# Editing a minibinder against an Actinopolymorpha chromosome segregation ATPase

The target is a chromosome segregation ATPase from Actinopolymorpha, possibly a single domain of it. The binding site is a helical surface with adjoining loops, and the binder is a 63-residue miniprotein.

Target sequence: MKAATPTGKAAVCARALAVQNSVGVLTAQDYTKVRNSQQNIAQVQKNLQSLQAVAPPEWKEQIAALSRAVSQLGKAIENLQGQATTAKAWQALGSAAEGVGKSTDNLRQSLSSTCPDLREGLAH

Starting binder: MSKIEKLIAEFVSLVDFFRRRRNGNGGFNLSSFDFASMSANGLRFMIRQMRAFIEHLKEEEKQ

In silico complex, binder last:
């Protein structure tokens, strides 16, 4: 059943939670294979597109910022698997993970009055 | 030690272990690494990935 109807708050918050959960999956795994990172990146991007479709206009930039941060993390993971011995590759990986965390928290904060059930941060 | 400082120490220890398994001083130099710009979450993610990479190298050595 398609929840494409802007049925208000519940639909937006369910999709925001899905984004948050898929970011959690993305950042919790160890990446020894490129295929695993591509699947997890794609899942986050699909969830972001789903949220974008129902989100009010004031949230669209925060969604886009998270989408860009997730793309940067995907590139850093792929680069690391080919360049694992360089400080630049590991620095890029850490910086990209930081960006995803910050962008996810920024989105959560923007949604906090509408969706109070979203988790704080990704730490735990 | 702070949580960040403990995570930095853990990552440094993993890098040292990784370099030894890659025949010593392979070109990873921690002095060029900018720890001050990183959060605990970024450090944890890097640590997780370094641990996974080290385990991968161990599996290659069993061949």
């Amino acid at each position: 059943m398609k929840a494409a109807t802007p049925t208000g708050k519940a639909a937006v918050c369910a999709r925001a939670l899905a984004v948050q959960n898929s970011v959690g999956v993305l950042t919790a795994q160890d990446y020894t294979k490129v295929r695993n990172s591509q699947q997890n990146i794609a899942q986050v991007q699909k969830n972001l597109q789903s949220l974008q479709a129902v989100a009010p206009p004031e949230w669209k930039e925060q969604i886009a910022a998270l989408s860009r941060a997730v793309s940067q993390l995907g590139k850093a993971i792929e680069n690391l698997q080919g360049q694992a011995t360089t400080a630049k590759a590991w620095q890029a990986l850490g910086s990209a993970a930081e960006g995803v965390g910050k962008s996810t928290d920024n989105l959560r904060q923007s949604l906090s009055s509408t969706c109070p059930d979203l988790r704080e941060g990704l730490a735990h | 030690m702070s949580k960040i400082e403990k995570l930095i120490a853990e990552f440094v220890s993993l890098v040292d272990f990784f370099r030894r398994r890659r025949n010593g001083n392979g070109g990873f130099n921690l002095s060029s690494f900018d720890f001050a710009s990183m959060s605990a979450n970024g450090l944890r993610f890097m640590i997780r990935q370094m641990r996974a990479f080290i385990e991968h190298l161990k599996e290659e050595e069993k061949q």

All structures here are computer models, and every effect on binding is predicted from them rather than measured.

At the start, the binder's second helix lies against target Tyr31, Trp90 and Leu93 and hydrogen-bonds to the backbone of the target's Thr27–Tyr31 stretch. A binder loop covers target Thr85, Thr86 and Ala87. Each mutant is made from, and compared with, the baseline, meaning the best design so far. Edits always refer to the binder.

## The aromatics around target Trp90

The first mutant is F28M/F53Y. Binder Phe28 rests on target Thr85, Thr86, Ala87 and Trp90, and Phe53 on target Ala84. Predicted binding is essentially unchanged, so the baseline stays. Met28 keeps the same partners, while Tyr53 also reaches target Tyr31 and Trp90. A flexible nonpolar chain can apparently stand in for the ring at 28, at least alongside Tyr53.

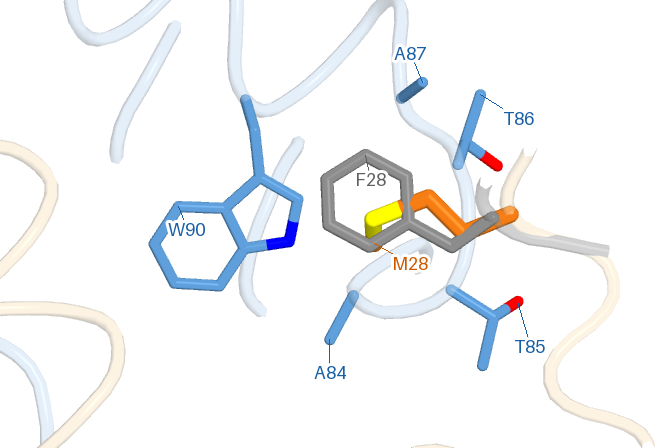
F28M beside target Thr85, Thr86, Ala87 and Trp90, with the old side chain gray, the new one orange and target residues blue. Throughout, dashed lines are the polar contacts of just the one model drawn; a bond that most other predictions lack is treated as absent in the text.

F28Y/F33W changes the same loop position along with Phe33, which lies on target Trp90 and Gln91. This mutant is predicted to bind worse, and its placement on the target is uncertain. Both rings grow, so crowding is plausible, but neither edit can be singled out.

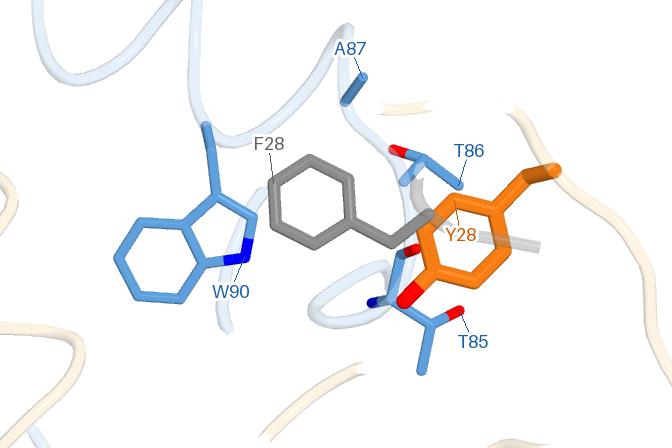
F28Y, overlaid on the earlier pose, near target Thr85, Ala87 and Trp90.

## The second helix and the target's Thr27–Thr32 stretch

In F45R/R48H, the outgoing Phe45 sits among target Thr27, Tyr31, Leu73, Ile77, Leu93 and Ala97. Arg48 hydrogen-bonds to the backbone of target Thr27 and Ala28 and leans on Gln29 and Asp30. The mutant is a poorer predicted binder, with no reliable binding geometry. Putting a charge in the largely hydrophobic pocket at 45 is a likely cost, though His48 may contribute.

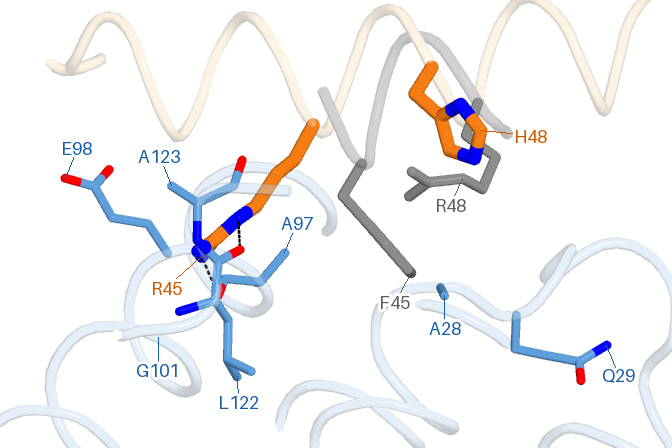
F45R/R48H with target Ala28, Gln29, Ala97 and Glu98.

R48F replaces that hydrogen-bonding arginine alone. The mutant is predicted to bind about as well as the baseline and is not kept. Phe48 only grazes target Ala28 and Gln29. The arginine's bonds therefore seem dispensable, perhaps because water competes for them, which casts more suspicion on Arg45 in the previous mutant.

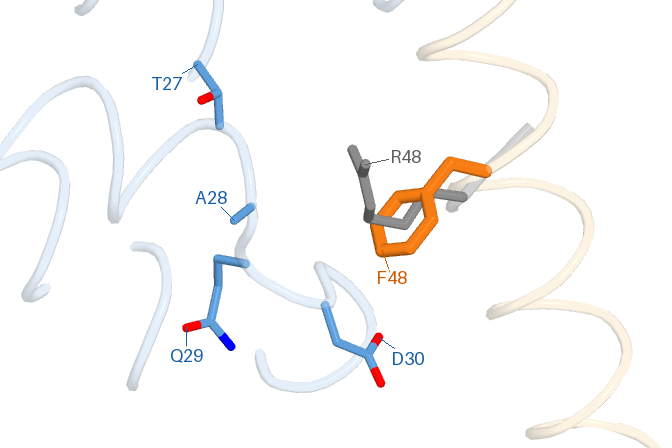
R48F next to target Thr27, Ala28, Gln29 and Asp30.

A52L enlarges an alanine that touches target Asp30. Predicted binding holds level, and the alanine stays. Leucine meets the same aspartate, so its extra carbons appear to find little new surface.

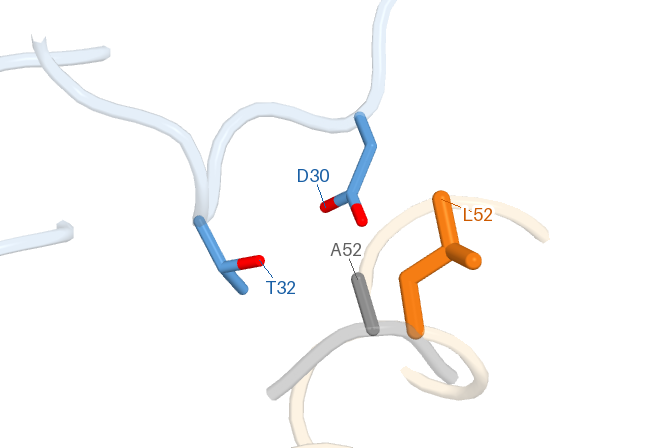
A52L facing target Asp30 and Thr32.

## The start of the second helix

G42I puts a side chain on a glycine that hardly reaches target Ala97 and Glu98. The mutant is predicted to bind better and becomes the baseline. Ile42 nestles against target Ala97, Glu98 and Leu122, and binder Asn41 now engages target Leu122 and His124, although a few contacts elsewhere drop away. The isoleucine probably fills empty space, and replacing glycine may also steady the helix.

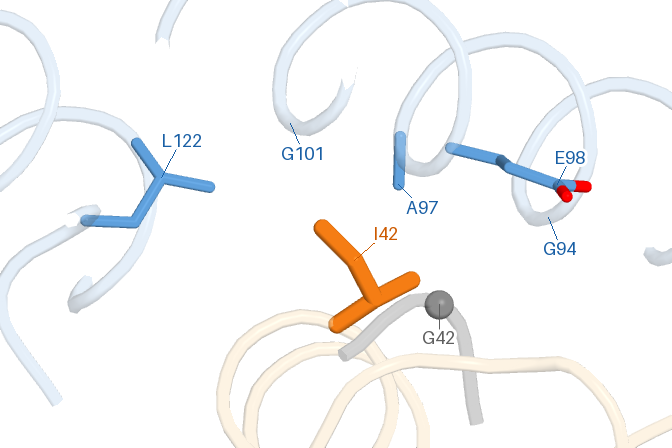
G42I among target Gly94, Ala97, Glu98 and Leu122.

R44Y alters an arginine that just brushes target His124. The result is a poorer predicted binder with no dependable pose. So faint a contact does not explain the loss.

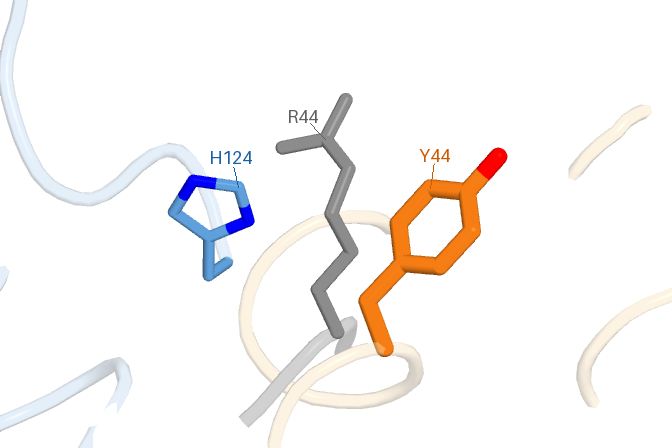
R44Y near target His124.

## The binder's loop and the target's Tyr31–Trp90 surface

F28H/Q49K edits Phe28, now on target Thr86, Ala87 and Trp90, together with Gln49. That glutamine hydrogen-bonds to the backbone of target Gln29 and Tyr31 while lying against Tyr31, Trp90 and Leu93. This mutant is predicted to bind far worse and cannot be placed with confidence. A more polar ring at 28 or an enclosed charge at 49 could be responsible.

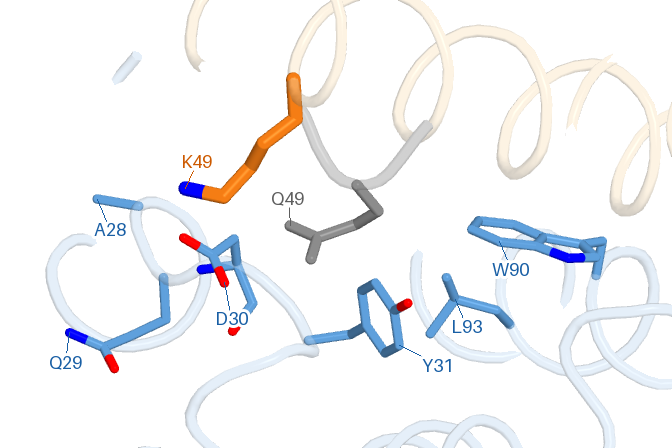
Q49K, overlaid on the earlier pose, near target Gln29, Tyr31, Trp90 and Leu93.

F28Y, alone this time, adds a hydroxyl to the ring covering target Thr86, Ala87 and Trp90. It is predicted to bind worse. Of those partners, Tyr28 retains only Ala87. Since methionine was tolerated and every mutant with tyrosine or histidine here has lost ground, the spot seems to prefer a nonpolar side chain.

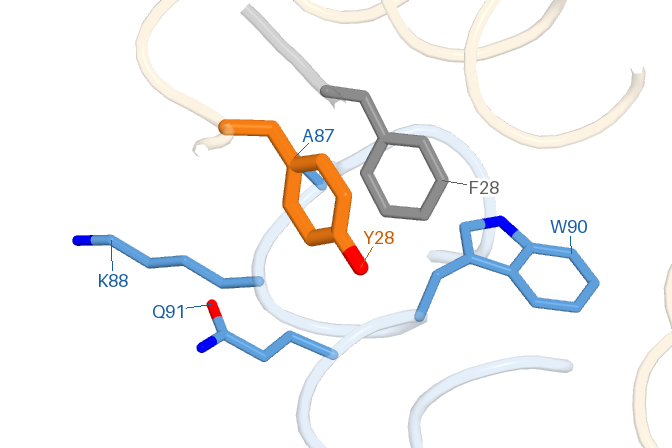
F28Y, with the old binder overlaid on the new pose, near target Ala87, Trp90 and Gln91.

## The face opposite target Asp30

A52F returns to Ala52, which in this baseline only skims target Asp30, Tyr31 and Thr32. The mutant is a better predicted binder and is carried forward. Phe52 lies against target Asp30, and binder Phe18 gains contact with target Ala84, Thr85 and Trp90. Leucine made no difference on the earlier baseline, so the benefit may come from the ring's shape or a reseating of the binder rather than from bulk alone.

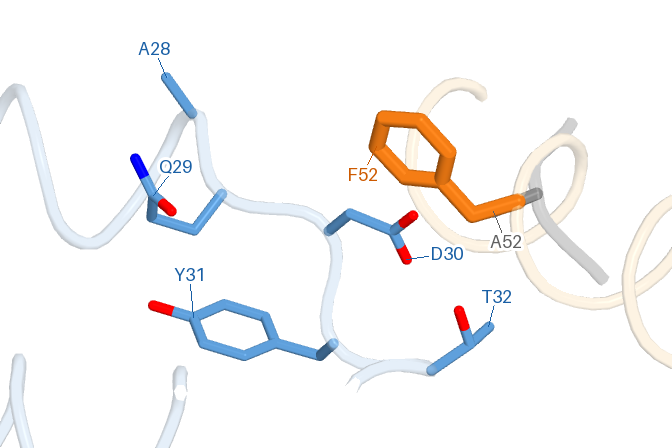
A52F beside target Asp30, Tyr31 and Thr32.

R48W/F52Y changes Arg48, now resting on target Ala28, and Phe52, on target Asp30. The pair is predicted to bind much worse. Trp48 meets target Gln29 and Tyr31, Tyr52 moves to target Val34 and Arg35, and binder Phe18 and Phe28 lose contacts. Together, the larger rings seem to push the binder out of position.

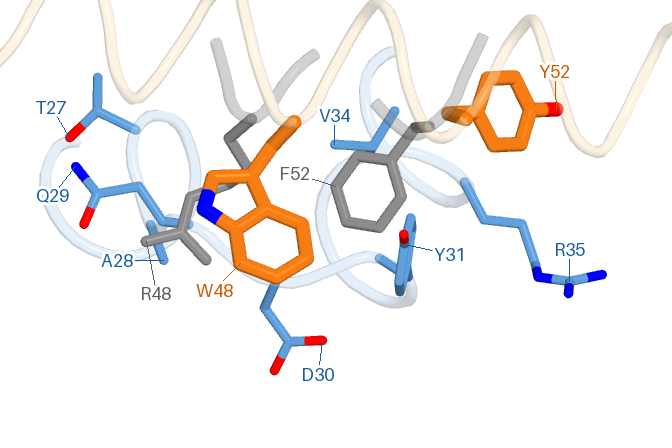
R48W/F52Y with target Gln29, Tyr31, Val34 and Arg35.

Q49K/F52V replaces the glutamine bonded to the backbone of target Gln29 and Tyr31, plus the ring on target Asp30. Predicted binding is comparable, and the baseline stands. Val52 scarcely touches the target, but Lys49 bonds to the backbone of target Thr27 and Gln29 and keeps the glutamine's packing partners. Another long hydrogen-bond donor can evidently serve at 49. That points toward His28 in the F28H/Q49K result, though the backgrounds differ.

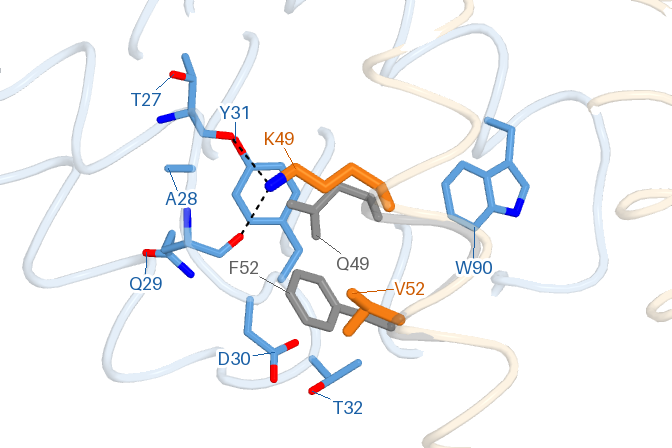
Q49K/F52V with target Thr27, Gln29, Asp30, Tyr31 and Trp90.

## Target Leu122 and the surroundings of Trp90

S39T adds a methyl group to a loop serine that hydrogen-bonds to the backbone of target Leu122. It is a far poorer predicted binder, and no convincing pose emerges. Threonine keeps the hydroxyl, so its branching may disturb the loop just before the helix.

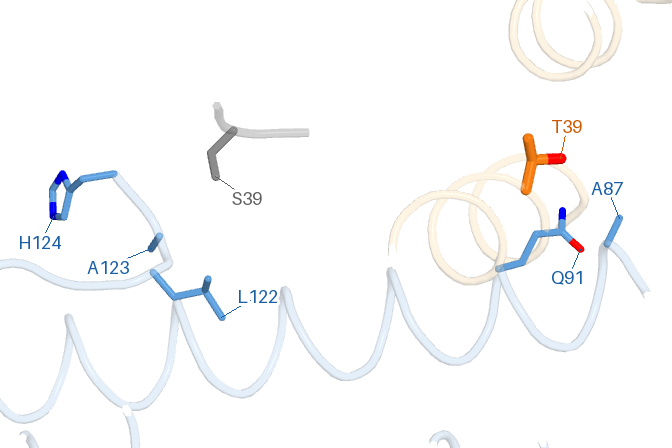
S39T, overlaid on the earlier pose, near target Leu122, Ala123 and His124.

M50Q swaps a methionine lying on target Trp90 for a polar residue of similar length. This mutant is predicted to bind far worse, with its position on the target unresolved. An amide is costly to strip of water and probably makes a poor cover for the tryptophan ring.

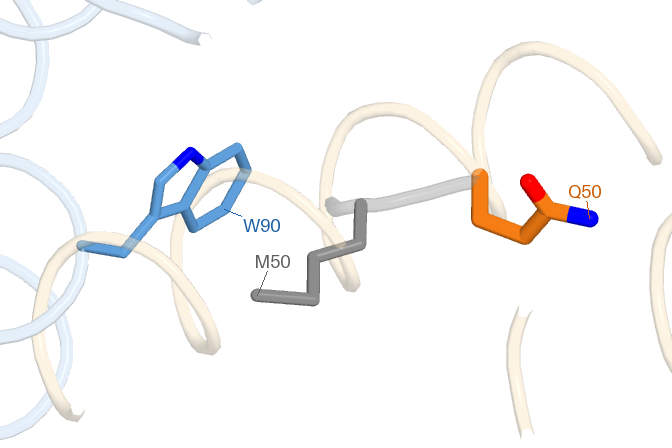
M50Q, overlaid on the earlier pose, beside target Trp90.

F18L/F33A shrinks Phe18, which touches target Ala84, Thr85 and Trp90, and Phe33, which touches target Trp90 and Gln91. The mutant is predicted to bind worse. Leu18 holds only Trp90, Ala33 makes no lasting contact, and binder Ser32 lets go of target Gln91. Reduced hydrophobic coverage is the likely cause, though the edits cannot be separated.

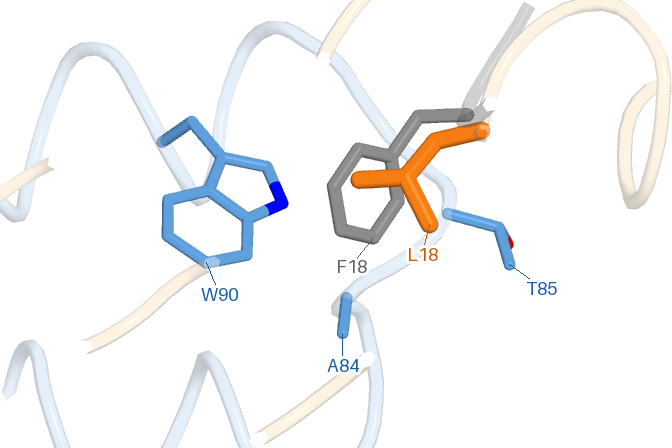
F18L near target Ala84, Thr85 and Trp90.

## The margins of the interface

F17E/L57Q replaces Phe17, which has no persistent target contact, and Leu57, which only grazes target Thr85. The mutant is predicted to bind better and becomes the baseline. Neither new residue settles on the target, but binder Phe33 gains target Ala87, Ile42 gains target Gly94, and Asp34 takes over from Ser32 in bonding to target Gln91. The effect looks indirect, perhaps from shedding exposed hydrophobic surface, and neither edit can be credited alone.

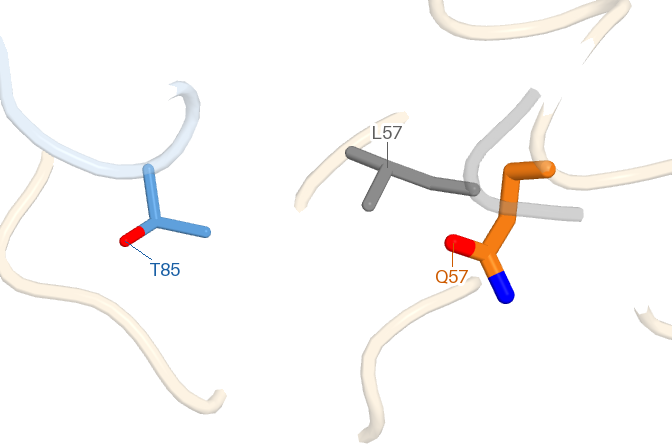
L57Q near target Thr85.

N41D puts a negative charge on an asparagine that by now has no stable contact with the target. Predicted binding stays about the same, and the edit is not adopted. Asp41 is likewise unengaged, which may explain the indifference.

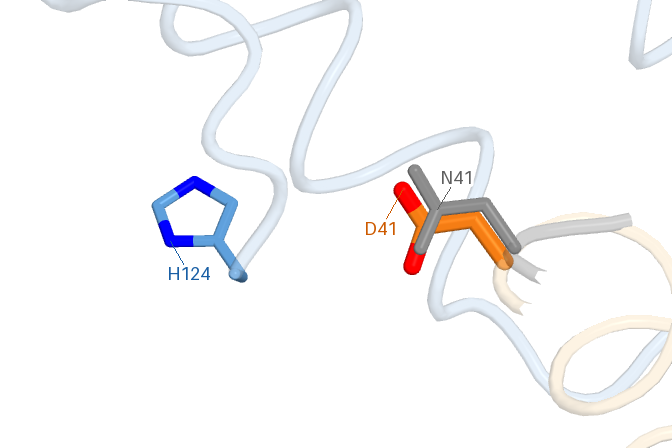
N41D near target His124.

## What this target wants from a binder

The best design carries F17E/G42I/A52F/L57Q. It is predicted to bind far better than the starting binder, with a confidently modelled interface.

Final binder: MSKIEKLIAEFVSLVDEFRRRRNGNGGFNLSSFDFASMSANILRFMIRQMRFFIEHQKEEEKQ

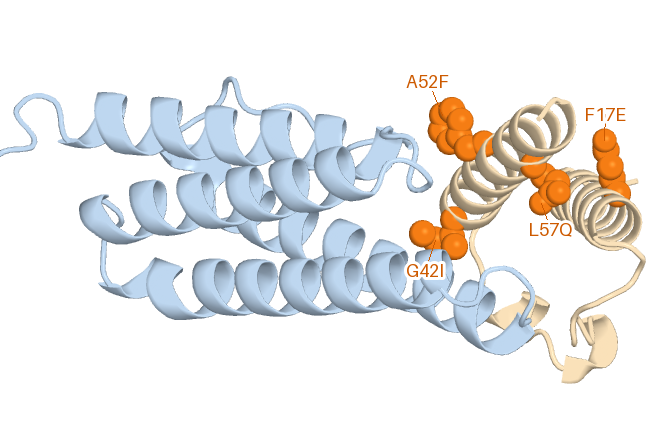
The final complex, with the target pale blue, the binder pale orange and side chains that differ from the start as orange spheres.

The predictions favor a hydrophobic cover over target Trp90, supplied by binder Phe28, Phe33, Met46, Met50 and Phe53, with Phe18 nearby on target Ala84. Binder Phe45 fills the pocket by target Tyr31, Leu93 and Ala97, and Ile42 fills the space over target Gly94, Ala97 and Glu98. Position 49 suits a long donor that reaches the target backbone around Gln29. Phenylalanine is favored over alanine at 52, although valine is tolerated alongside Lys49. Away from the contact surface, polar residues at 17 and 57 are favored as a pair.

The predictions argue against polar groups at binder positions 28 and 50, and probably against a charge at 45. They also disfavor threonine at 39, tyrosine at 44, shrinking 18 and 33 together, and combining Trp48 with Tyr52. Overall, they reward well-fitted nonpolar contact more than sheer side-chain size.